The target is an Rrf2 family transcriptional regulator from Planctomycetaceae.

Target sequence: MDTRFTVAAHVLGYLAWQGEQGVEWVSSDELGRSINTHSVVVRRLLTQLQKAGLIETRRGASGGSRLARAASAIHLGEVFDAVVESGTSLISFPREVERDECQVGEHIEAVLREVIAEAEAVFRRNLGRTSVAEFSQMVVNRMIKLGICCPSEEESRPAAARKHLPSVRPVEQSKTSSGSRKGKTTR

Starting binder: GMSPAEKMAEYDRLVREWWAKARQAFANLRLAKKTGSKKDAAAYNAEVQNLLGQLDEVTQKQKRVLQ

Predicted structure:
Amino acid sequence: MDTRFTVAAHVLGYLAWQGEQGVEWVSSDELGRSINTHSVVVRRLLTQLQKAGLIETRRGASGGSRLARAASAIHLGEVFDAVVESGTSLISFPREVERDECQVGEHIEAVLREVIAEAEAVFRRNLGRTSVAEFSQMVVNRMIKLGICCPSEEESRPAAARKHLPSVRPVEQSKTSSGSRKGKTTR
Amino acid sequence: GMSPAEKMAEYDRLVREWWAKARQAFANLRLAKKTGSKKDAAAYNAEVQNLLGQLDEVTQKQKRVLQ
């Protein structure tokens, strides 16, 4: 089973998330921890993603990877294309070890390849409708729905890896017509 | 209607707006957790739903621009 697409999508989604949290460069070790896989596997995929123009890399202690283009301009279809070899079918055919003497069999295989190719085109087109920005937003929505709060980036990262973002502060909901809050501390 | 370039620019603006609201939502929820108790779980859940509603409003604008 080929996991390259899902790992690559995870990398880009995580980079998009981290960029929005003020982290410009993300190490492959951190990406490996996020994906729960070895950093060697991540580095191999990073090379493919860089070749495809989806990420940039930088050496050094404060380096790592970042998106090469805005997350809104990158779609999951092109992420798939970057890490799945051209011509690789999602559905495998038996390995060709000798020439088929049966003409019906040859035409059956040819027709199946056409049917499968059309299905794969639909699959690819469907992936092309979701940007990395949308994907990241869906992840964040799920986290908020589950009540999950991210730790402060300042507490979890070396300062050298950060790119400054404008600070935000909580906004208390001071008026509700249908509910009550017990002051700022009633949560 | 909008040209393709104007649609892209408006979409990008809405993506930035979405993330500004998301950062604010996380800040609000972190404060609520530090100051809340289990007896206030309903108020916490109401705040979660309010913040999700605010984010969804921007998401719907994003979708309309892409149509």
């Amino acid at each position: 089973m080929d996991t390259r697409f899902t790992v690559a999508a995870h990398v880009l989604g995580y980079l998009a998330w981290q960029g929005e949290q003020g982290v410009e460069w993300v190490s492959s070790d951190e990406l490996g921890r996020s994906i729960n896989t070895h950093s060697v596997v991540v580095r191999r995929l990073l090379t493919q993603l860089q070749k495809a123009g989806l990420i940039e890399t930088r050496r050094g202690a404060s380096g790592g990877s970042r998106l090469a283009r805005a997350a809104s301009a990158i779609h999951l279809g092109e992420v798939f294309d970057a890490v799945v070899e051209s011509g690789t079918s999602l559905i495998s055919f038996p390995r060709e070890v000798e020439r088929d003497e049966c003409q019906v069999g040859e035409h059956i295989e040819a027709v199946l390849r056409e049917v499968i190719a059309e299905a794969e085109a639909v699959f690819r087109r469907n992936l092309g409708r979701t940007s990395v920005a949308e994907f990241s937003q869906m992840v964040v929505n799920r986290m908020i729905k589950l009540g999950i709060c991210c730790p402060s980036e300042e507490e979890s990262r070396p300062a050298a890896a950060r790119k400054h973002l404008p600070s935000v502060r909580p906004v208390e909901q001071s008026k509700t017509s249908s509910g009550s809050r017990k002051g700022k501390t009633t949560r | 209607g909008m040209s393709p370039a104007e649609k892209m620019a408006e979409y990008d603006r809405l993506v930035r707006e979405w993330w500004a609201k998301a950062r604010q939502a996380f800040a609000n929820l972190r404060l609520a957790k530090k100051t809340g108790s289990k007896k206030d779980a309903a108020a916490y859940n109401a705040e979660v739903q309010n913040l999700l509603g605010q984010l969804d409003e921007v998401t719907q604008k994003q979708k309309r621009v892409l149509q």

All structures and binding effects here are computed predictions, not experimental measurements.

As for Tyr11Phe+Asn28Asp+Leu52Val, the binder is predicted to bind far worse than the parent (the best design so far, here the starting one). In the parent, Tyr11 rests on target Ser72, Asn28 grazes target Pro170, and Leu52 lies against target Asn141, Ile144 and Lys145. Shorter valine may underfill that last patch, but the variant cannot be placed reliably and is dropped.

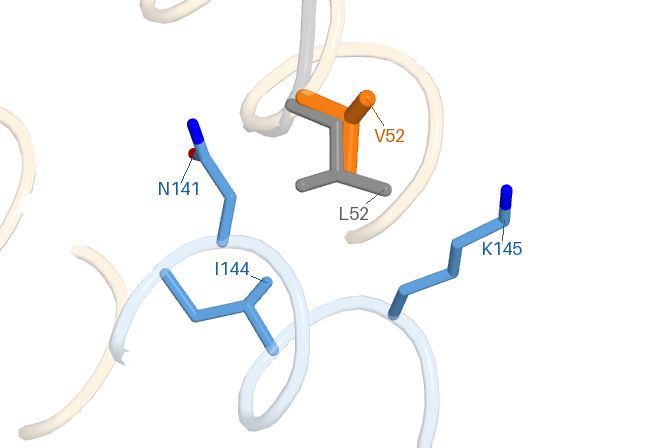
Leu52Val beside target Asn141, Ile144 and Lys145, with the old side chain gray, the new one orange and target residues blue. In every panel, a dashed line is a polar contact in that particular model; some don't hold up in repeat predictions, and the text doesn't count them.

Entry for Arg23Tyr+Phe26Ser+Asn45Glu: relative to the parent, predicted binding deteriorates sharply. Binder Arg23 hydrogen-bonds to the backbone of target Glu20, while binder Phe26 sits among target Trp17, Val140, Met143, Ile144, Cys149 and Cys150. Small, polar serine probably leaves this hydrophobic patch uncovered, though no dependable pose confirms it. The parent stays.

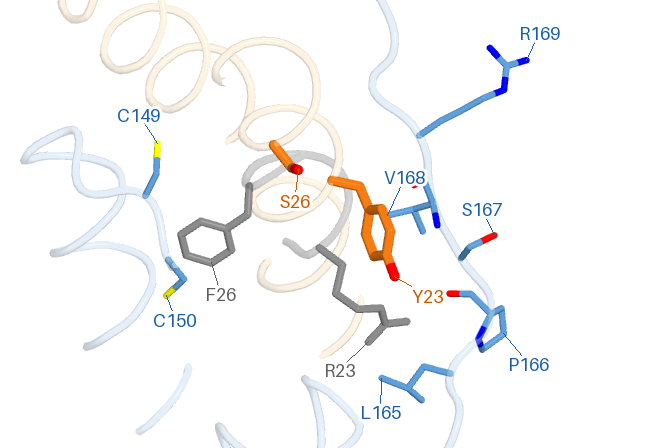
Arg23Tyr+Phe26Ser with target Cys149, Cys150 and Leu165 through Arg169.

The binder bearing Tyr11Arg+Arg23Trp+Glu47Tyr is expected to stick far worse than the parent and is set aside. Its placement is uncertain. Rigid tryptophan may fail to reproduce the flexible arginine's bond to target Glu20, and the ring resting on target Ser72 is also removed. Binder Glu47 has no lasting contact to lose.

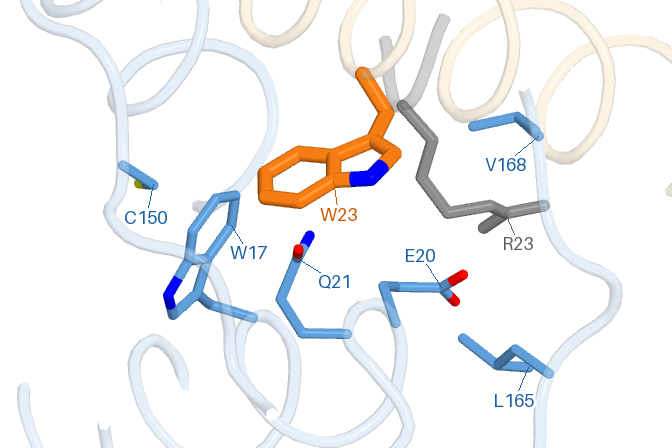
Arg23Trp near target Trp17, Glu20 and Gln21.

As for Leu31Gln+Tyr44Arg+Gln62Glu, modelled binding ends up far worse, with no trustworthy pose, so the parent stands. Its Leu31 touches target Pro170, its Tyr44 hydrogen-bonds to the backbone of target Gly147, and its Gln62 bonds to target Gln137. Glutamate lacks glutamine's hydrogen-bond donor, one possible cost among several.

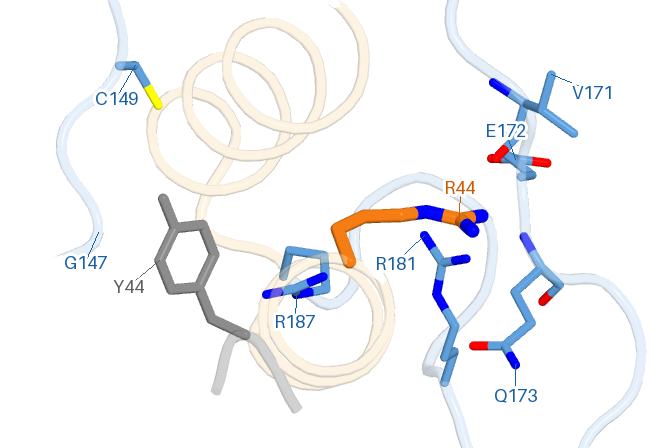
Tyr44Arg with target Gly147, Cys149, Arg181 and Arg187.

Entry for Leu29Ala+Asp40Asn+Gln62Phe: predicted binding falls far below the parent's, and nothing is kept. Binder Leu29 only brushes target Ile144 and Cys149, and binder Asp40 has no stable partner. Phenylalanine cannot supply the hydrogen bond to target Gln137, a plausible cause that the unsettled pose leaves unconfirmed.

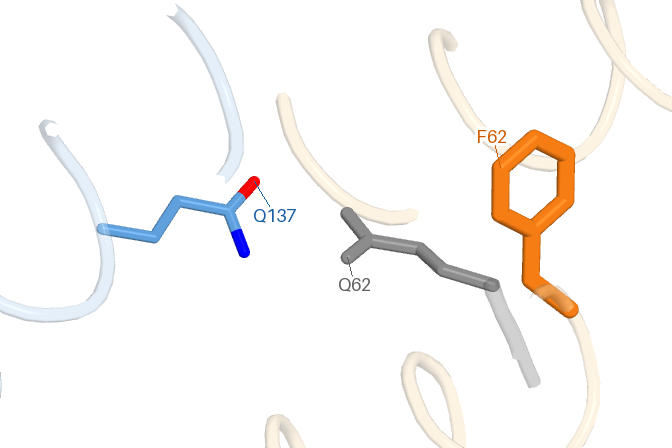
Gln62Phe beside target Gln137.

The binder bearing Trp18Phe+Thr35Phe+Tyr44Leu is predicted to hold the target far less well than the parent and is discarded. No clear pose emerges. A smaller ring at binder position 18 may cover less of target Gln137 and Val140, and leucine has no hydroxyl to offer target Gly147. Thr35, in the binder's loop, makes no consistent contact.

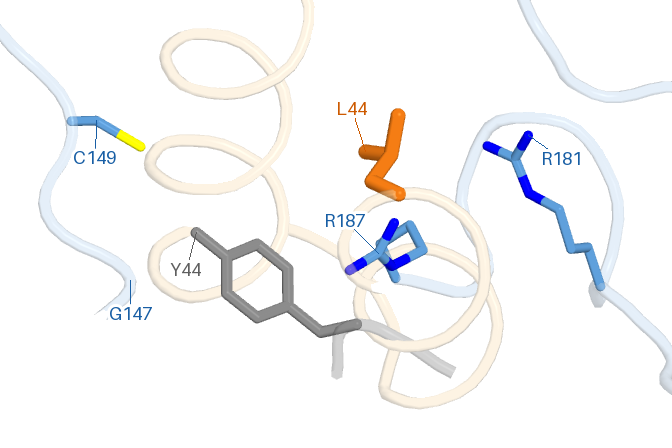
Tyr44Leu with target Gly147, Cys149, Arg181 and Arg187.

As for Ala25Ile+Lys33Thr+Val48Phe, computed binding ends up far worse, and the parent remains. Its Ala25 skims target Ile144 and its Val48 presses on the same residue, so enlarging both could cause crowding. Threonine probably lacks lysine's reach to target Cys149 and the Gly147 backbone. Without a reliable pose, both ideas are tentative.

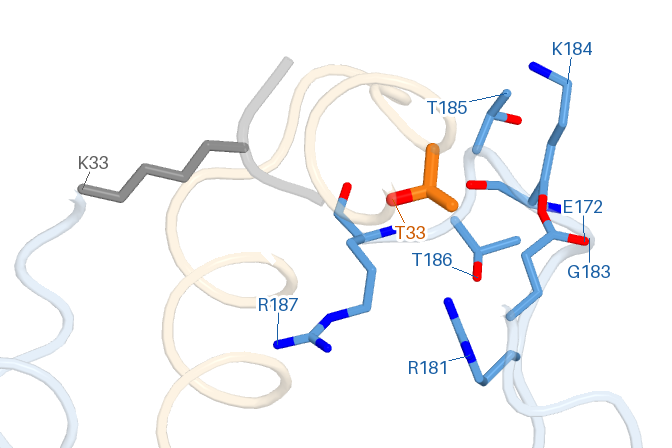
Lys33Thr with target Glu172, Arg181 and Gly183 through Arg187.

Entry for Phe26Glu+Tyr44His+Leu52Ile: against the parent, predicted binding deteriorates greatly. The variant has no settled position and is dropped. Glutamate brings a charge to the hydrophobic site around target Trp17 and Val140, where burying it should be costly. The other replacements may also disturb contacts with target Gly147 and Ile144.

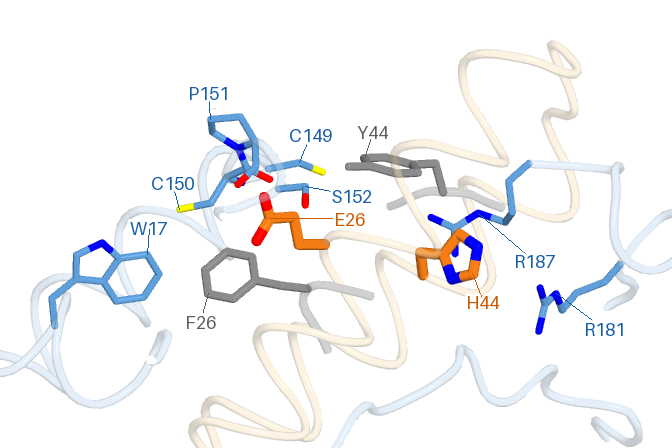
Phe26Glu+Tyr44His with target Trp17, Cys149, Cys150 and Arg181.

The binder bearing Leu31Tyr+Lys33Asp+Ser37Tyr is expected to stick far worse than the parent, which is retained. Unlike lysine, aspartate cannot donate a side-chain hydrogen bond to the backbone of target Gly147. The tyrosines add bulk near target Pro170 and in the binder's loop, with unknown effect because the pose is doubtful.

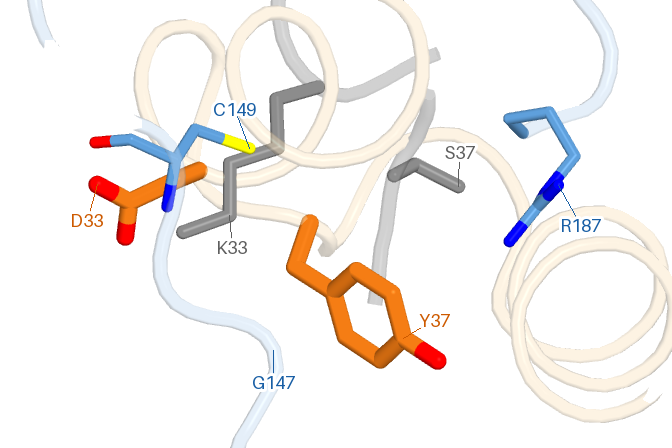
Lys33Asp+Ser37Tyr with target Gly147, Cys149 and Arg187.

As for Ala27Met+Leu31Phe+Glu47Thr, predicted binding ends up far worse, and the step is not kept. In the parent, Ala27 grazes target Val168 and Leu31 leans on target Pro170. These modest contacts do not readily explain so large a loss, and the variant's own are unresolved.

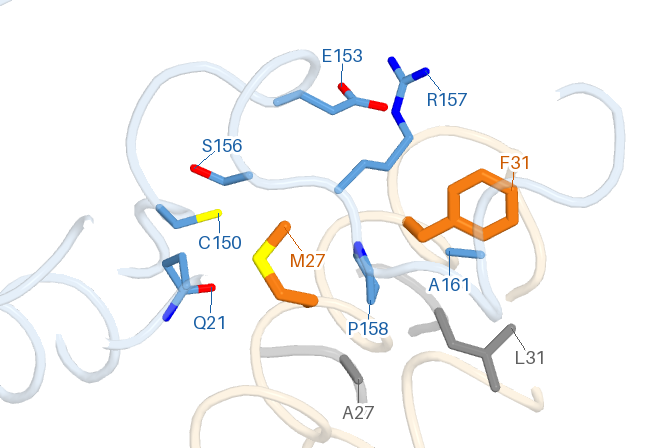
Ala27Met+Leu31Phe with target Gln21, Cys150, Glu153 and Arg157.

Entry for Asp40Ser+Tyr44Phe+Asn50His: relative to the parent, modelled binding deteriorates, so the parent stays. Among these binder positions, only 44 steadily touches the target. Phenylalanine keeps the ring but lacks the hydroxyl for bonding to target Gly147, which may contribute, although the pose is uncertain.

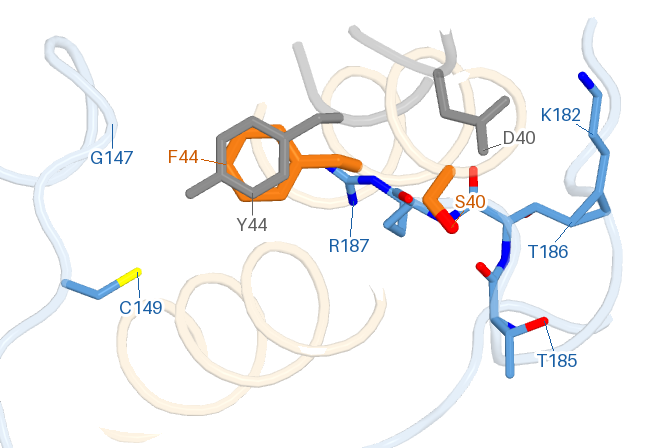
Asp40Ser+Tyr44Phe with target Gly147, Cys149, Lys182 and Arg187.

The binder bearing Ala27Asp+Asn28Phe+Leu52Tyr is predicted to stick far better than the parent and takes its place. Tyr52, on the binder's second helix, lies against target Asn141 and Lys145 and adds a hydrogen bond to Asn141 that leucine's side chain cannot make. Binder Asp27 and Phe28 make no persistent contact. The binder shifts, seating its Ala25 on target Ile144 and its Leu29 on target Gly147 and Cys149, while its Tyr44 and Val48 lose their contacts. Tyrosine's combination of ring and hydroxyl is an appealing explanation, but the step does not isolate it.

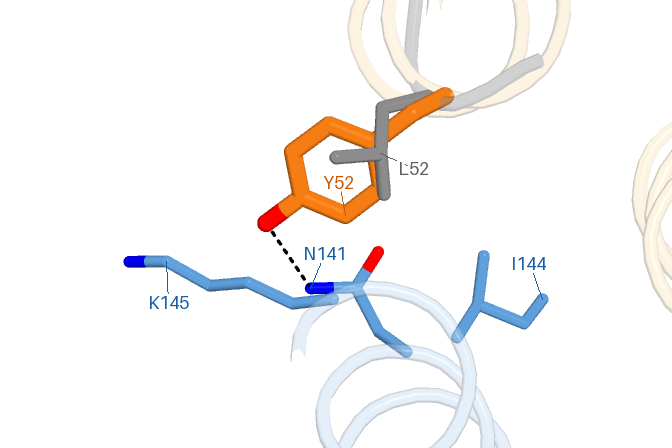
Leu52Tyr beside target Asn141, Ile144 and Lys145.

As for Val15Ile+Trp19Phe+Tyr52Leu, predicted binding ends up far worse than the new parent's, and the variant, which lacks a credible pose, is dropped. Returning to leucine removes the side chain that bonds to target Asn141. Binder Trp19, spanning target Trp17, Glu20, Ser136, Gln137 and Val140, shrinks too, and binder Val15 grows beside target Ala133, so the cause is ambiguous.

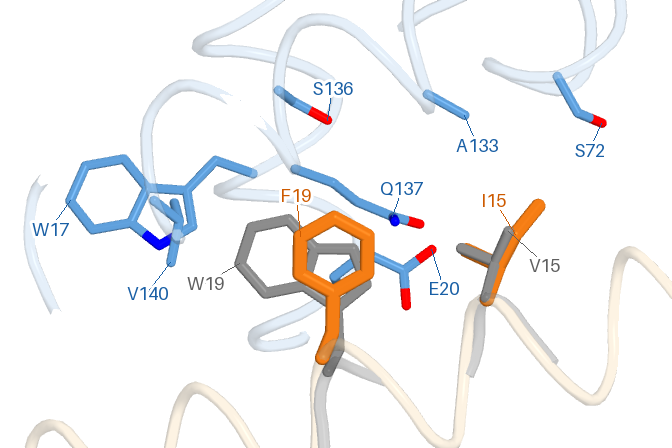
Val15Ile+Trp19Phe with target Trp17, Glu20, Ala133, Ser136, Gln137 and Val140.

Entry for Tyr11His+Leu29Ile+Tyr44His: computed binding deteriorates steeply, and the parent is kept. Binder His11 only skims target Ser72, where the larger tyrosine sits snugly. Binder Ile29 still meets target Gly147 and Cys149, and position 44 remains disengaged. A shift brings binder Leu55 onto target Ile144 but breaks the bond from binder Arg30 to the backbone of target Cys150. The losses may outweigh the gain.

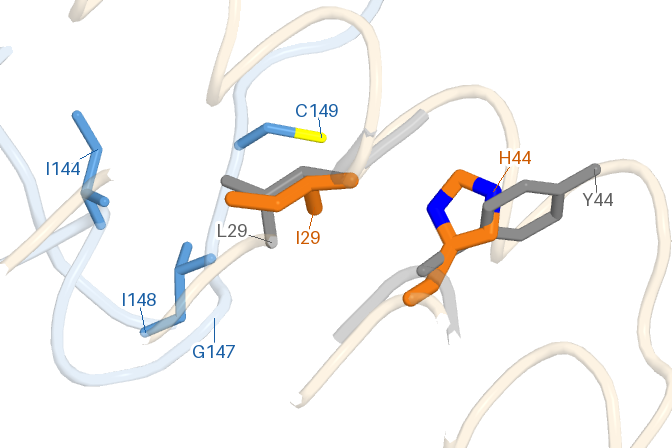
Leu29Ile+Tyr44His with target Ile144, Gly147, Ile148 and Cys149.

The binder bearing Val15Asp+Ala25Met+Thr35Asn is expected to stick far worse than the parent and is set aside. Binder Val15 lightly touches target Glu20, Ala133 and Gln137, so aspartate there could be repelled by the glutamate. Methionine may not fit where alanine meets target Ile144. The pose is too uncertain to check either idea.

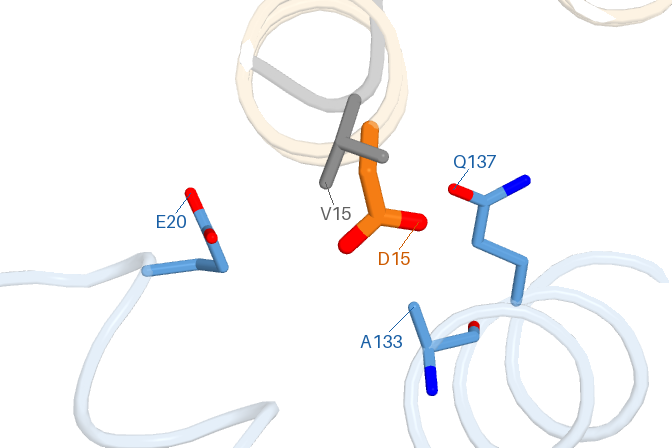
Val15Asp beside target Glu20, Ala133 and Gln137.

As for Trp19Phe+Asp27Ala+Phe28Asn, modelled binding ends up far worse, with no firm placement, and the parent stands. The step shrinks the ring facing target Trp17 and Val140 and restores the starting residues at binder positions 27 and 28, which have no regular partners in the parent. Binder Tyr52 is still present, so it apparently cannot secure the interface alone.

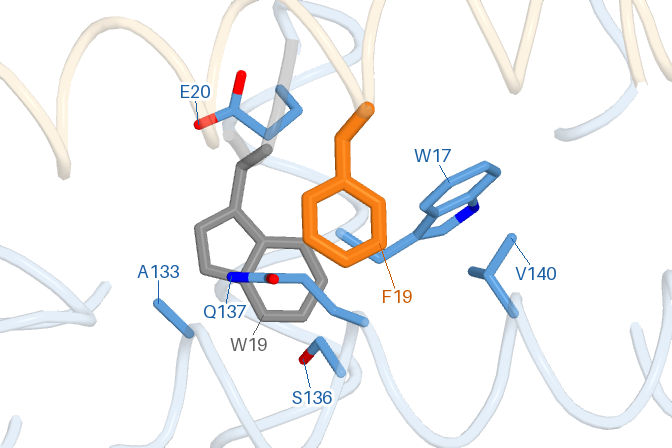
Trp19Phe with target Trp17, Glu20, Ala133, Ser136, Gln137 and Val140.

Entry for Trp19Phe+Ala20Lys+Asp27Arg: predicted binding improves, and this variant becomes the parent. Binder Phe19 keeps target Trp17, Glu20, Ser136 and Gln137 but releases Val140. As the binder resettles, its Val15 meets target Ala133 and its Arg23 lies against target Trp17, while its Arg30 loses the bond to target Cys150. Binder Lys20 and Arg27 have no fixed partners, so contacts do not explain any effect of their charge. Phe19 is evidently acceptable here, suggesting that the earlier losses with it depend on the accompanying replacements.

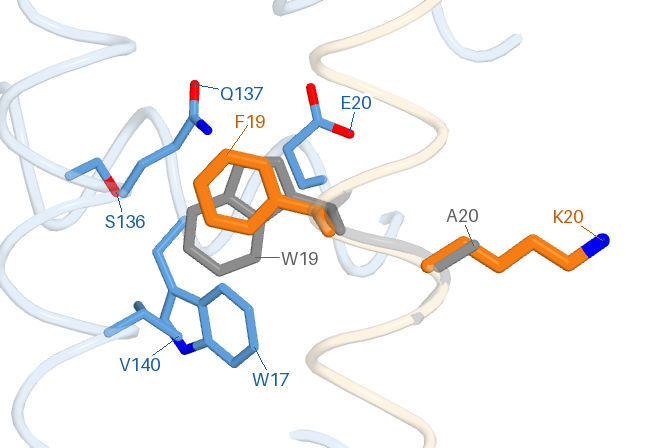
Trp19Phe+Ala20Lys with target Trp17, Glu20, Ser136, Gln137 and Val140.

The binder bearing Arg16Ile+Tyr52Ile+Gln62Tyr is predicted to stick far worse than the parent and is not kept. Isoleucine cannot reproduce tyrosine's hydrogen bond to target Asn141, and a bulky ring at binder position 62 may spoil the bond to target Gln137. A positive charge near target Glu20 also goes. No reliable pose separates these possibilities.

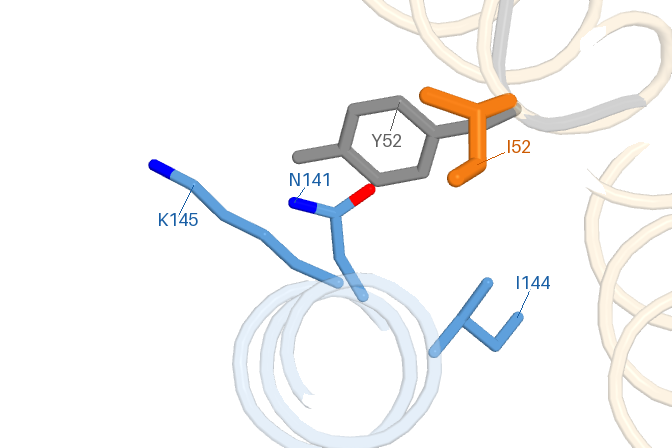
Tyr52Ile beside target Asn141, Ile144 and Lys145.

The best design overall carries Trp19Phe+Ala20Lys+Ala27Arg+Asn28Phe+Leu52Tyr. It is predicted to bind far better than the starting binder, and its interface is modelled with confidence.

Final binder: GMSPAEKMAEYDRLVREWFKKARQAFRFLRLAKKTGSKKDAAAYNAEVQNLYGQLDEVTQKQKRVLQ

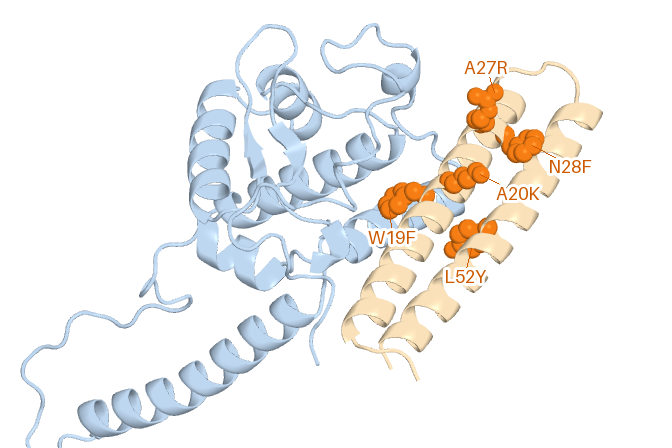
The whole final complex, with the target pale blue, the binder pale orange and side chains that differ from the start as orange spheres.

The predictions favor an aromatic face on the binder's first helix. Phe26 covers target Trp17, Val140, Met143, Ile144 and Cys149. Binder Trp18 lies on target Gln137, Val140 and Asn141, and position 19 accepts tryptophan or, in a suitable context, phenylalanine. Compact binder residues Val15 and Ala25 fit against target Ala133 and Ile144, respectively. On the second helix, the favored design has Tyr52, which combines packing with a hydrogen bond to target Asn141, and Gln62, which bonds to target Gln137.

Around these, binder Tyr11 and Asp12 engage target Ser72, binder Arg23 reaches the backbone of target Glu20, and binder Leu29, Arg30 and Lys33 cover the target loop at Gly147 and Cys149. Binder Lys20, Arg27 and Phe28 accompany the predicted gains without steady contacts, so their roles remain open.

The predictions argue against small polar or acidic residues at binder position 26, acids at 15 or 33, added bulk at 25, and giving up Tyr52 or Gln62. Because every step combines replacements, each preference is an inference from groups of changes.